# Tuning an antibody against Rhodococcus chorismate mutase

The target is chorismate mutase from Rhodococcus: MTAVAEPGTTDSELPRLRADIDGLDAELLAVVRRRIALERRIGQLRVGTGAPRVTHAHDMSVIRRYAAELGEDGTALALVLLRLR

The starting antibody Fv, numbered sequentially along each chain, is: VH: EVQLVESGGGLVQPGGSLRLSCAASGFDKDSSLTNWVRQAPGKGLEWVGQIIIFKDLYTTHYAESVKGRFTISRDDSKNSLYLQMNSLKTEDTAVYYCARGDPYSPGGFEYWGQGTTVTVSS VL: DIVMTQTPLSLSVTPGQPASISCKSSQSLLYSDGYTYFNWVLQKPGQSPQRLIYEASNRDSGVPDRFSGSGSGTDFTLKISRVEAEDVGVYYCMQALDDPTFGQGTKLEIK

Predicted starting complex, target first:
């Protein structure tokens, strides 16, 4: 008798988890797009009004915040997000 | 034990180009925040631009007076940063410094190099 | 740009006497992360700039304790309790809340 295959619970759970991940990725991309749009709007207001935008302090704060949550991968993510704007 | 050394300054005509280097030793290679600052003869300090680096990722930001003409880049193999200066004007005449800090600390400008002189003159 | 205004622009001090330099910013330098993005920088004759004080009041390593920084928001002060000959140079305040900007500088001389 060869090894018995596990019942259908594992088969149905993997497709559901992959679909859940696909859904989360769609949400993540939508949030990233909204973040890009906000950063670009802030940049436009800087040009149009001359008002201070506190860009350096904001950028440093984003880097520190992401690094505190995700370590070095957080630093990398923060830099990608800052570059996308 | 840490050291920053600028180089590449010289005399150049208006409209010309020049590339400055900022060589760093004794610093972390994976992360840095570096600013370029200039000082015209007999004048105060003026910020030019910055680069924030983590591993192979970076972001740059420039003063309006140099945007589109100056570019900050790096050479990982030599642990150096470059300031490429194009379309130079007489008002770009200055001593150019690189100043370095840690992107995780709020202070910035912790270490300064000795400066390199750029003269833009006919 | 955030404007940094220093007073006085020139200061002549008898050795052993105190000195005080004021700097005002055109807006608050306190950010919502709790940090104040304000530094004092000294350029001694013939030398490159060096940072003395960061976050308004923290002395860098090797800076003598006769130097003290104070202030918050828009008003900042650098004090030297007893000026020595080695303190001569140009003192700049600066902000890094946004694109960094510097004050005009205060030249300190010994008389």
């Amino acid at each position: 008798m060869t090894a018995v295959a596990e019942p259908g619970t594992t088969d149905s759970e993997l497709p559901r988890l992959r679909a859940d991940i696909d859904g989360l990725d769609a949400e993540l991309l939508a949030v990233v797009r909204r973040r890009i749009a906000l950063e670009r709007r802030i940049g436009q207001l800087r040009v149009g009004t001359g008002a201070p935008r506190v860009t350096h302090a904001h950028d440093m704060s984003v880097i520190r915040r992401y690094a505190a949550e995700l370590g070095e991968d957080g630093t990398a993510l923060a830099l990608v997000l800052l570059r996308l704007r | 034990e840490v050291q920053l050394v600028e180089s590449g300054g010289g005399l150049v005509q208006p409209g010309g180009s020049l590339r400055l280097s900022c060589a760093a030793s004794g610093f972390d290679k994976d992360s840095s925040l570096t600013n370029w600052v200039r000082q015209a003869p007999g004048k105060g300090l003026e910020w030019v631009g910055q680069i924030i680096i983590f591993k192979d990722l970076y972001t740059t930001h420039y003063a309006e007076s140099v945007k589109g003409r100056f570019t900050i880049s790096r050479d990982d193999s030599k642990n150096s940063l470059y300031l490429q200066m194009n379309s130079l004007k007489t008002e770009d005449t200055a001593v150019y410094y690189c100043a370095r800090g840690d992107p995780y600390s709020p202070g910035g400008f912790e270490y300064w190099g000795q400066g390199t002189t750029v003269t833009v003159s006919s | 740009d955030i404007v940094m205004t220093q007073t006085p622009l020139s200061l002549s001090v008898t050795p052993g006497q105190p000195a005080s330099i004021s700097c005002k910013s055109s807006q608050s330098l306190l950010y919502s992360d709790g940090y104040t993005y304000f530094n004092w920088v000294l350029q001694k004759p013939g030398q490159s700039p060096q940072r003395l004080i960061y976050e308004a009041s923290n002395r860098d390593s090797g800076v003598p304790d006769r130097f003290s920084g104070s202030g918050s928001g828009t008003d900042f002060t650098l004090k030297i309790s007893r000026v020595e000959a080695e303190d001569v140079g140009v003192y700049y305040c600066m902000q890094a809340l946004d694109d960094p900007t510097f004050g005009q500088g205060t030249k300190l001389e010994i008389k």

All structures here are computed models, and the effects on binding are estimates that no experiment has tested.

## The VL loops

What does VL Asp33→Asn do in CDR-L1? The mutant is predicted to bind far more weakly than its parent, the starting design. The aspartate forms a salt bridge with target Arg64, and with asparagine the model finds no reliable binding arrangement. The two side chains are nearly the same size, which points to the lost charge as the cause.

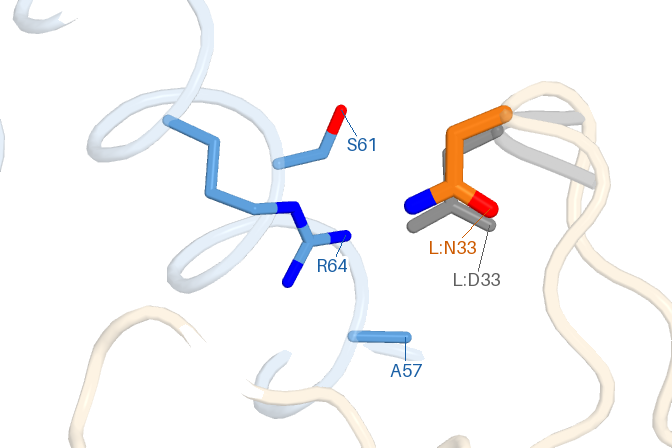
VL Asp33→Asn is shown near target Ala57, Ser61 and Arg64, with the old side chain gray, the new one orange and target residues blue. Dashes in these pictures mark polar contacts in a single prediction; only those that persist from model to model count as bonds in the text.

How does VL Asp98→Leu fare in CDR-L3? Predicted affinity is about the same, and the parent stays. Aspartate touches target Val54 and hydrogen-bonds to the Thr55 backbone, whereas leucine lies against target Pro52 and Thr55. Neighboring contacts shift too, and the gains and losses seem to cancel.

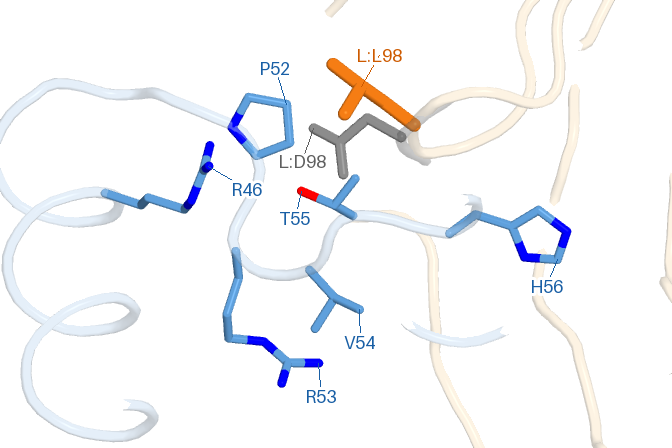
VL Asp98→Leu is shown with target Arg46 and the stretch from Pro52 to His56.

What about VL Ala96→Leu, in the same loop? Predicted binding is stronger, and this mutant becomes the parent. Alanine only grazes target His56 and Ala57, while leucine reaches far enough to pack against His56. That added contact apparently outweighs the loss of a hydrogen bond from VH Gln50 to the same histidine.

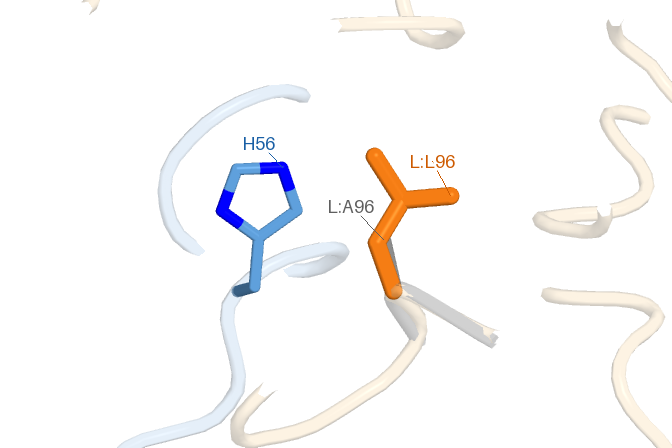
VL Ala96→Leu is shown beside target His56.

What follows from VL Asp99→Leu, further along CDR-L3? Predicted affinity is lower, so the mutation is dropped. The aspartate has no lasting target contact, and leucine gains one with target Pro52. Elsewhere, VH Phe54 picks up target Leu79 while VH Leu33 loses target Met60. These exchanges do not clearly explain the decline.

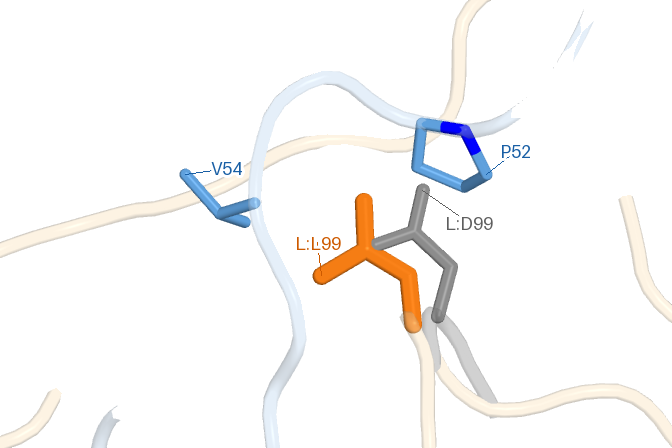
VL Asp99→Leu is shown with target Pro52 and Val54.

Does VL Tyr35→Leu in CDR-L1 make a difference? Predicted binding is essentially unchanged, and the parent keeps its tyrosine. The ring rests against target Arg64, which leucine hardly reaches. This packing appears to matter much less than the salt bridge to the same arginine.

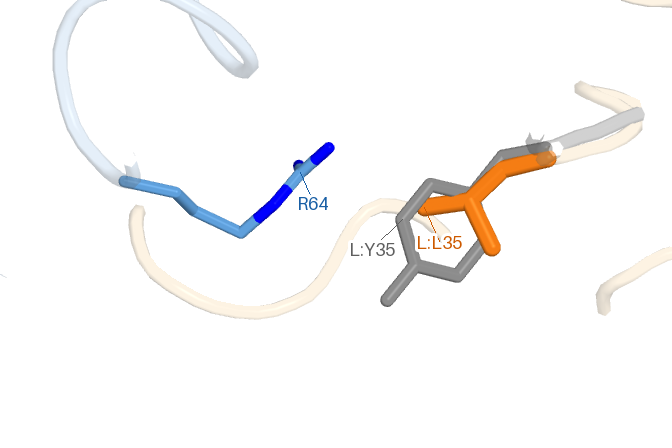
VL Tyr35→Leu is shown beside target Arg64.

## The VH loops and CDR-L3

What happens with VH Phe54→Ser in CDR-H2? Predicted affinity holds roughly level, and the parent is retained. Phenylalanine lies across target Glu72, Thr75 and Ala76. Serine still touches the latter two and hydrogen-bonds to both the side chain and backbone of Glu72. VH Ser31 also bonds to that glutamate, but VH Lys55 loses its salt bridge to it, so one polar arrangement may simply replace another.

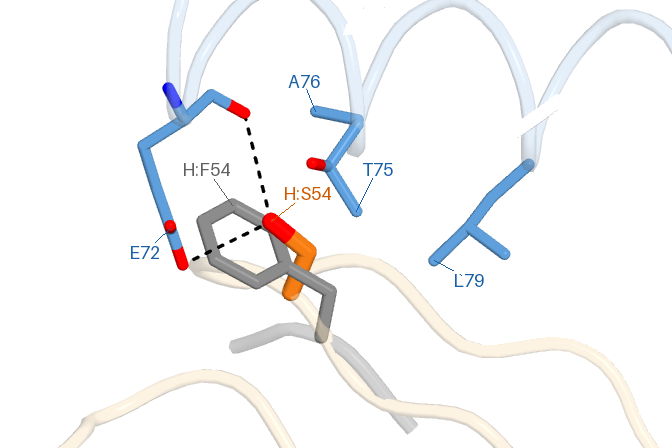
VH Phe54→Ser is shown with target Glu72, Thr75, Ala76 and Leu79.

And VH Ile52→Val, close by? The mutant is predicted to bind about as tightly as the parent and is not carried forward. Isoleucine contacts target Ile63 and Leu79, while the shorter valine keeps only Leu79, and VH Leu33 slips off target Met60. This hydrophobic patch seems to tolerate a little less packing.

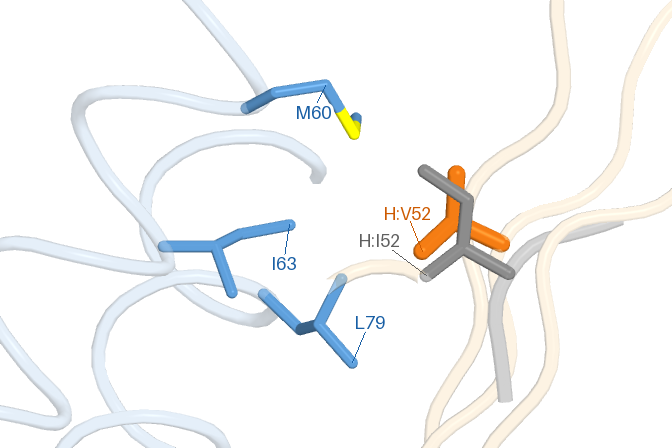
VH Ile52→Val is shown with target Met60, Ile63 and Leu79.

What comes of pairing VH Thr59→Asp in CDR-H2 with VL Asp99→Phe? Predicted binding is weaker, and neither is kept. The threonine only brushes target Leu79 and Arg83. Its replacement packs against Arg83 but also sits near the target's own Asp59, where like charges may repel. The phenylalanine adds a contact with target Pro52 while VH Leu33 loses target Met60, echoing VL Asp99→Leu. Either mutation could be responsible.

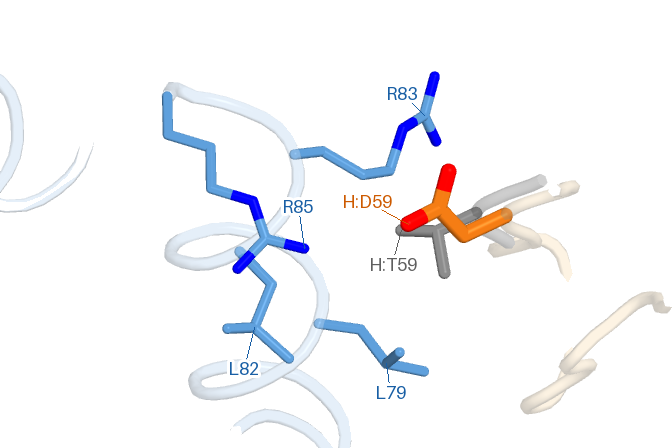
VH Thr59→Asp is shown with target Leu79, Leu82, Arg83 and Arg85.

How do VH Leu33→Asn in CDR-H1 and VL Leu96→Phe work together? This mutant is predicted to bind more weakly, so both leucines stay. In the parent they pack against target Met60 and His56, respectively, and their replacements make only glancing contact. VH Tyr104 also loses its hydrogen bond to target Thr75. Asparagine may be too polar for the methionine, or the rigid phenyl ring may fit poorly, but the effects cannot be separated.

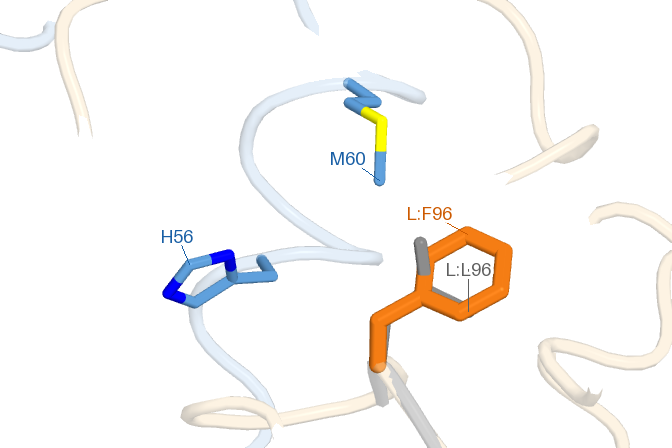
VL Leu96→Phe is shown with target His56 and Met60.

## CDR-L1 and the helix it faces

What is the effect of VL Asp33→Val? Predicted affinity is far lower, and the mutant is discarded. Valine cannot form the salt bridge with target Arg64, and the antibody can no longer be placed on the target with confidence.

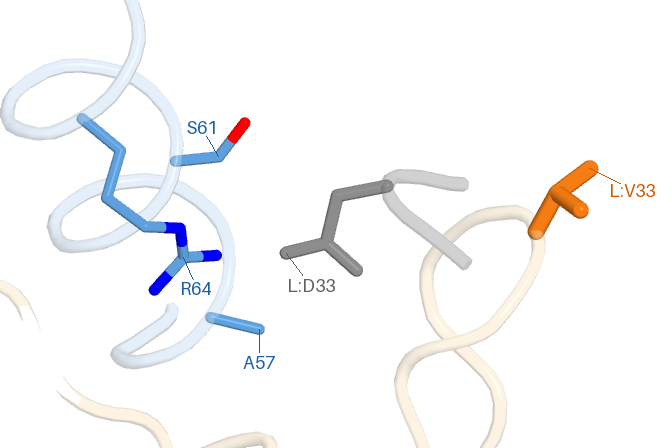
VL Asp33→Val is laid onto the parent's pose near target Ala57, Ser61 and Arg64.

What if VL Tyr31→Met is combined with VL Asp99→Ile? The pair weakens predicted binding and is left behind. Methionine preserves the tyrosine's packing against target Ala57 and His58 but lacks its hydrogen bond to His58. Neither residue at VL position 99 makes a persistent target contact. The missing bond is a plausible cause, though the isoleucine may contribute.

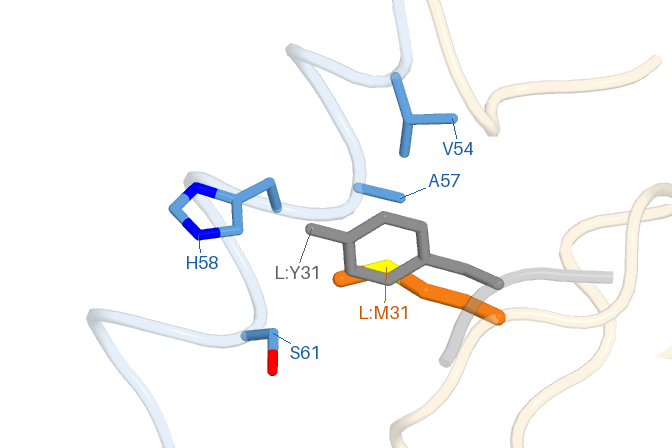
VL Tyr31→Met is shown with target Val54, Ala57, His58 and Ser61.

How does VL Tyr31→Gly fare on its own? It is predicted to bind far more weakly, and tyrosine stays. Glycine gives up both the hydrogen bond to target His58 and the packing against Ala57 and His58. It may also leave the loop more flexible.

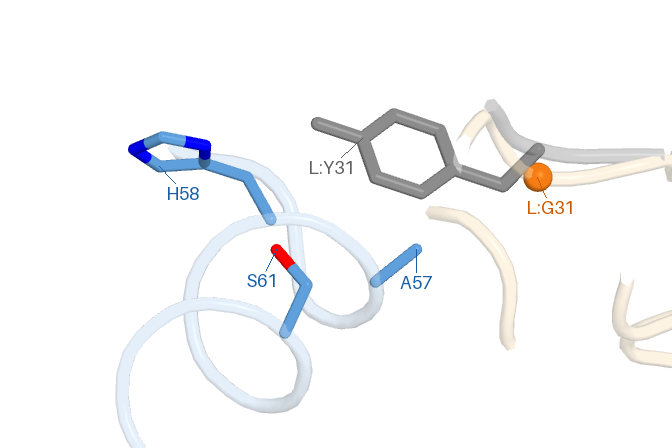
VL Tyr31→Gly is shown with target Ala57, His58 and Ser61.

Where does VL Asp33→Ile lead? Predicted binding is far weaker, so the parent stands. The salt bridge to target Arg64 is again impossible, and no dependable model of the complex emerges. Asparagine, valine and isoleucine all lack the negative charge, the likeliest reason for their shared outcome.

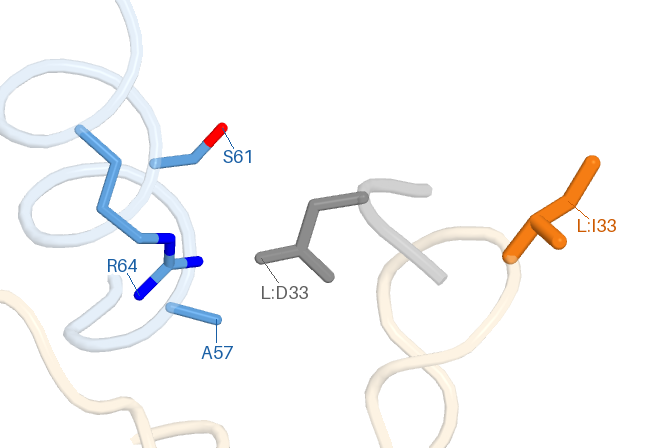
VL Asp33→Ile is laid onto the parent's pose near target Ala57, Ser61 and Arg64.

## CDR-H3 and the neighboring VL loops

What does VH Pro103→Ile do in CDR-H3? Predicted affinity is higher, making this the new parent. Proline skims target Met60 and Ile63, and isoleucine touches these and Thr75 just as lightly, so direct contacts explain little. Elsewhere, VH Phe54 gains target Leu79 and VL Asp33 gains target Ser61. Removing proline's backbone constraint may let the interface settle differently.

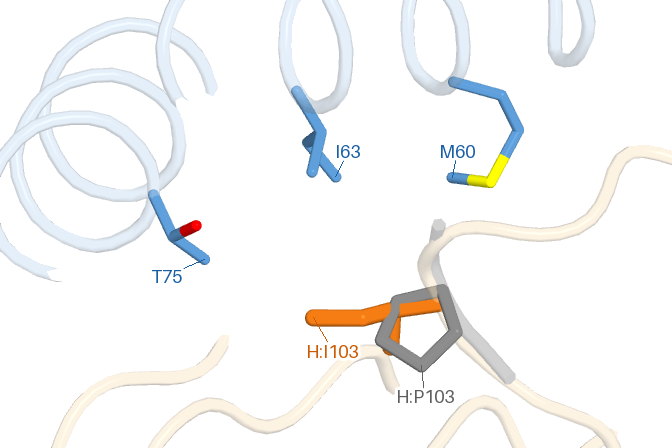
VH Pro103→Ile is shown with target Met60, Ile63 and Thr75.

How does this parent respond to VL Tyr31→Lys? The mutant is predicted to bind more weakly and is set aside. Like methionine, lysine packs against target Ala57 and His58 without the hydrogen bond. Contacts around target His56 rearrange, and VL Asp33 loses target Ser61. A flexible chain seems to replace only part of what tyrosine provides.

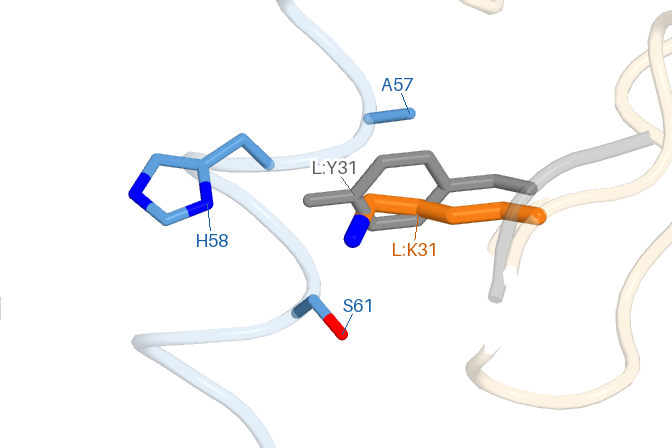
VL Tyr31→Lys is shown with target Ala57, His58 and Ser61.

What about VH Pro106→Ser in CDR-H3 together with VL Leu97→Tyr in CDR-L3? The mutant is predicted to bind more tightly, and both mutations enter the parent. Where proline scarcely meets target Arg64, serine makes a backbone hydrogen bond with target His56. Tyrosine keeps leucine's backbone-to-backbone bonds with target His56 and Ala57 and extends its packing from Ala57 to Thr55. VH Gln50 also bonds to target His56 again, and VH Ser105 gains a backbone hydrogen bond with target Arg64. The richer network probably helps, but neither mutation can be credited alone.

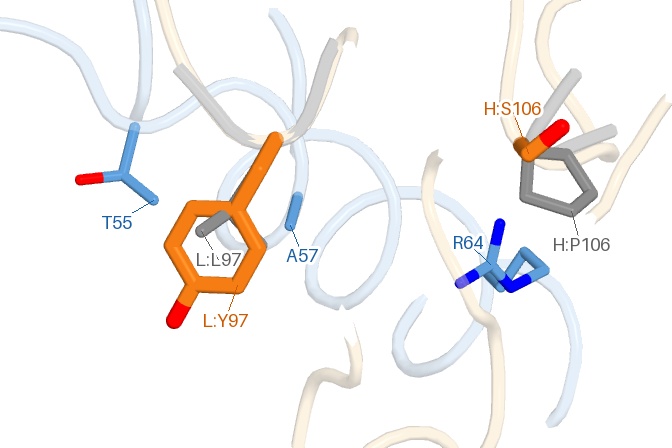
VL Leu97→Tyr and VH Pro106→Ser are shown with target Thr55, Ala57 and Arg64.

What happens when VH Ser106→Asp joins VL Asp98→Tyr? Predicted affinity is lower, and neither is adopted. VH position 106 loses its bond to target His56, and VL Tyr37 and VL Leu96 also lose that histidine. In this parent, VL Asp98 touches target Pro52 and forms a salt bridge with target Arg46. Tyrosine lies against target Pro52 and Thr55 but cannot supply the charge. Losses at either site could account for the result.

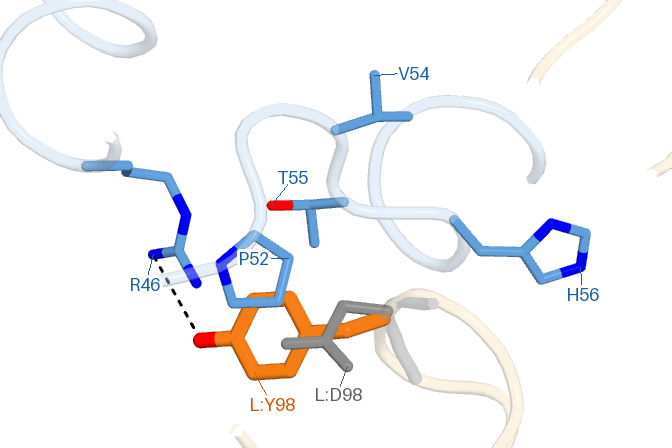
VL Asp98→Tyr is shown with target Arg46, Pro52, Val54, Thr55 and His56.

## The whole interface

The best design carries VL Ala96→Leu, VL Leu97→Tyr, VH Pro103→Ile and VH Pro106→Ser, and is predicted to bind far more tightly than the starting antibody.

Its sequence is: VH: EVQLVESGGGLVQPGGSLRLSCAASGFDKDSSLTNWVRQAPGKGLEWVGQIIIFKDLYTTHYAESVKGRFTISRDDSKNSLYLQMNSLKTEDTAVYYCARGDIYSSGGFEYWGQGTTVTVSS VL: DIVMTQTPLSLSVTPGQPASISCKSSQSLLYSDGYTYFNWVLQKPGQSPQRLIYEASNRDSGVPDRFSGSGSGTDFTLKISRVEAEDVGVYYCMQLYDDPTFGQGTKLEIK

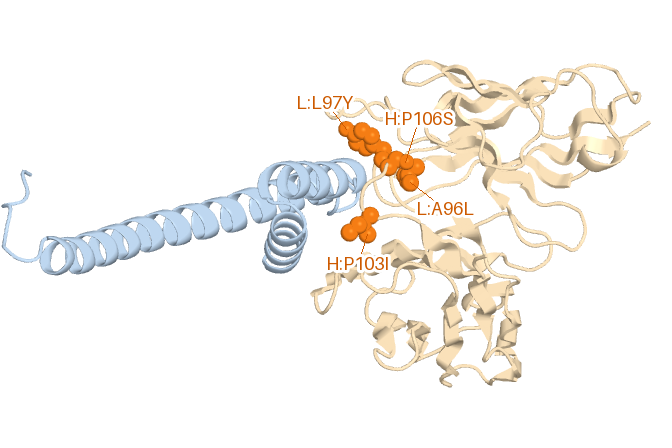
The final complex is shown with the target pale blue, the binder pale orange and the side chains that differ from the start as orange spheres.

The predictions most clearly favor two CDR-L1 residues: a negatively charged aspartate at VL 33 to pair with target Arg64, and a tyrosine at VL 31 to pack against target Ala57 and hydrogen-bond to His58. Around target His56, they favor leucine at VL 96 and the combination of VL Tyr97 with VH Ser106. Isoleucine is preferred to proline at VH 103.

Hydrophobic and aromatic VH residues cover the rest of the site, with VH Leu33 on target Met60, VH Tyr104 on target Ile63, Ala67 and Thr75, and CDR-H2 around target Leu79. The smaller side chains tried at VH 52, VH 54 and VL 35 are tolerated without a predicted gain.

The models argue against neutralizing VL Asp33, removing the ring and hydroxyl of VL Tyr31, or making VL Asp99 hydrophobic. On the less certain evidence of paired mutations, they also discourage aspartate at VH 59 or VH 106, and changes that loosen the packing around target His56.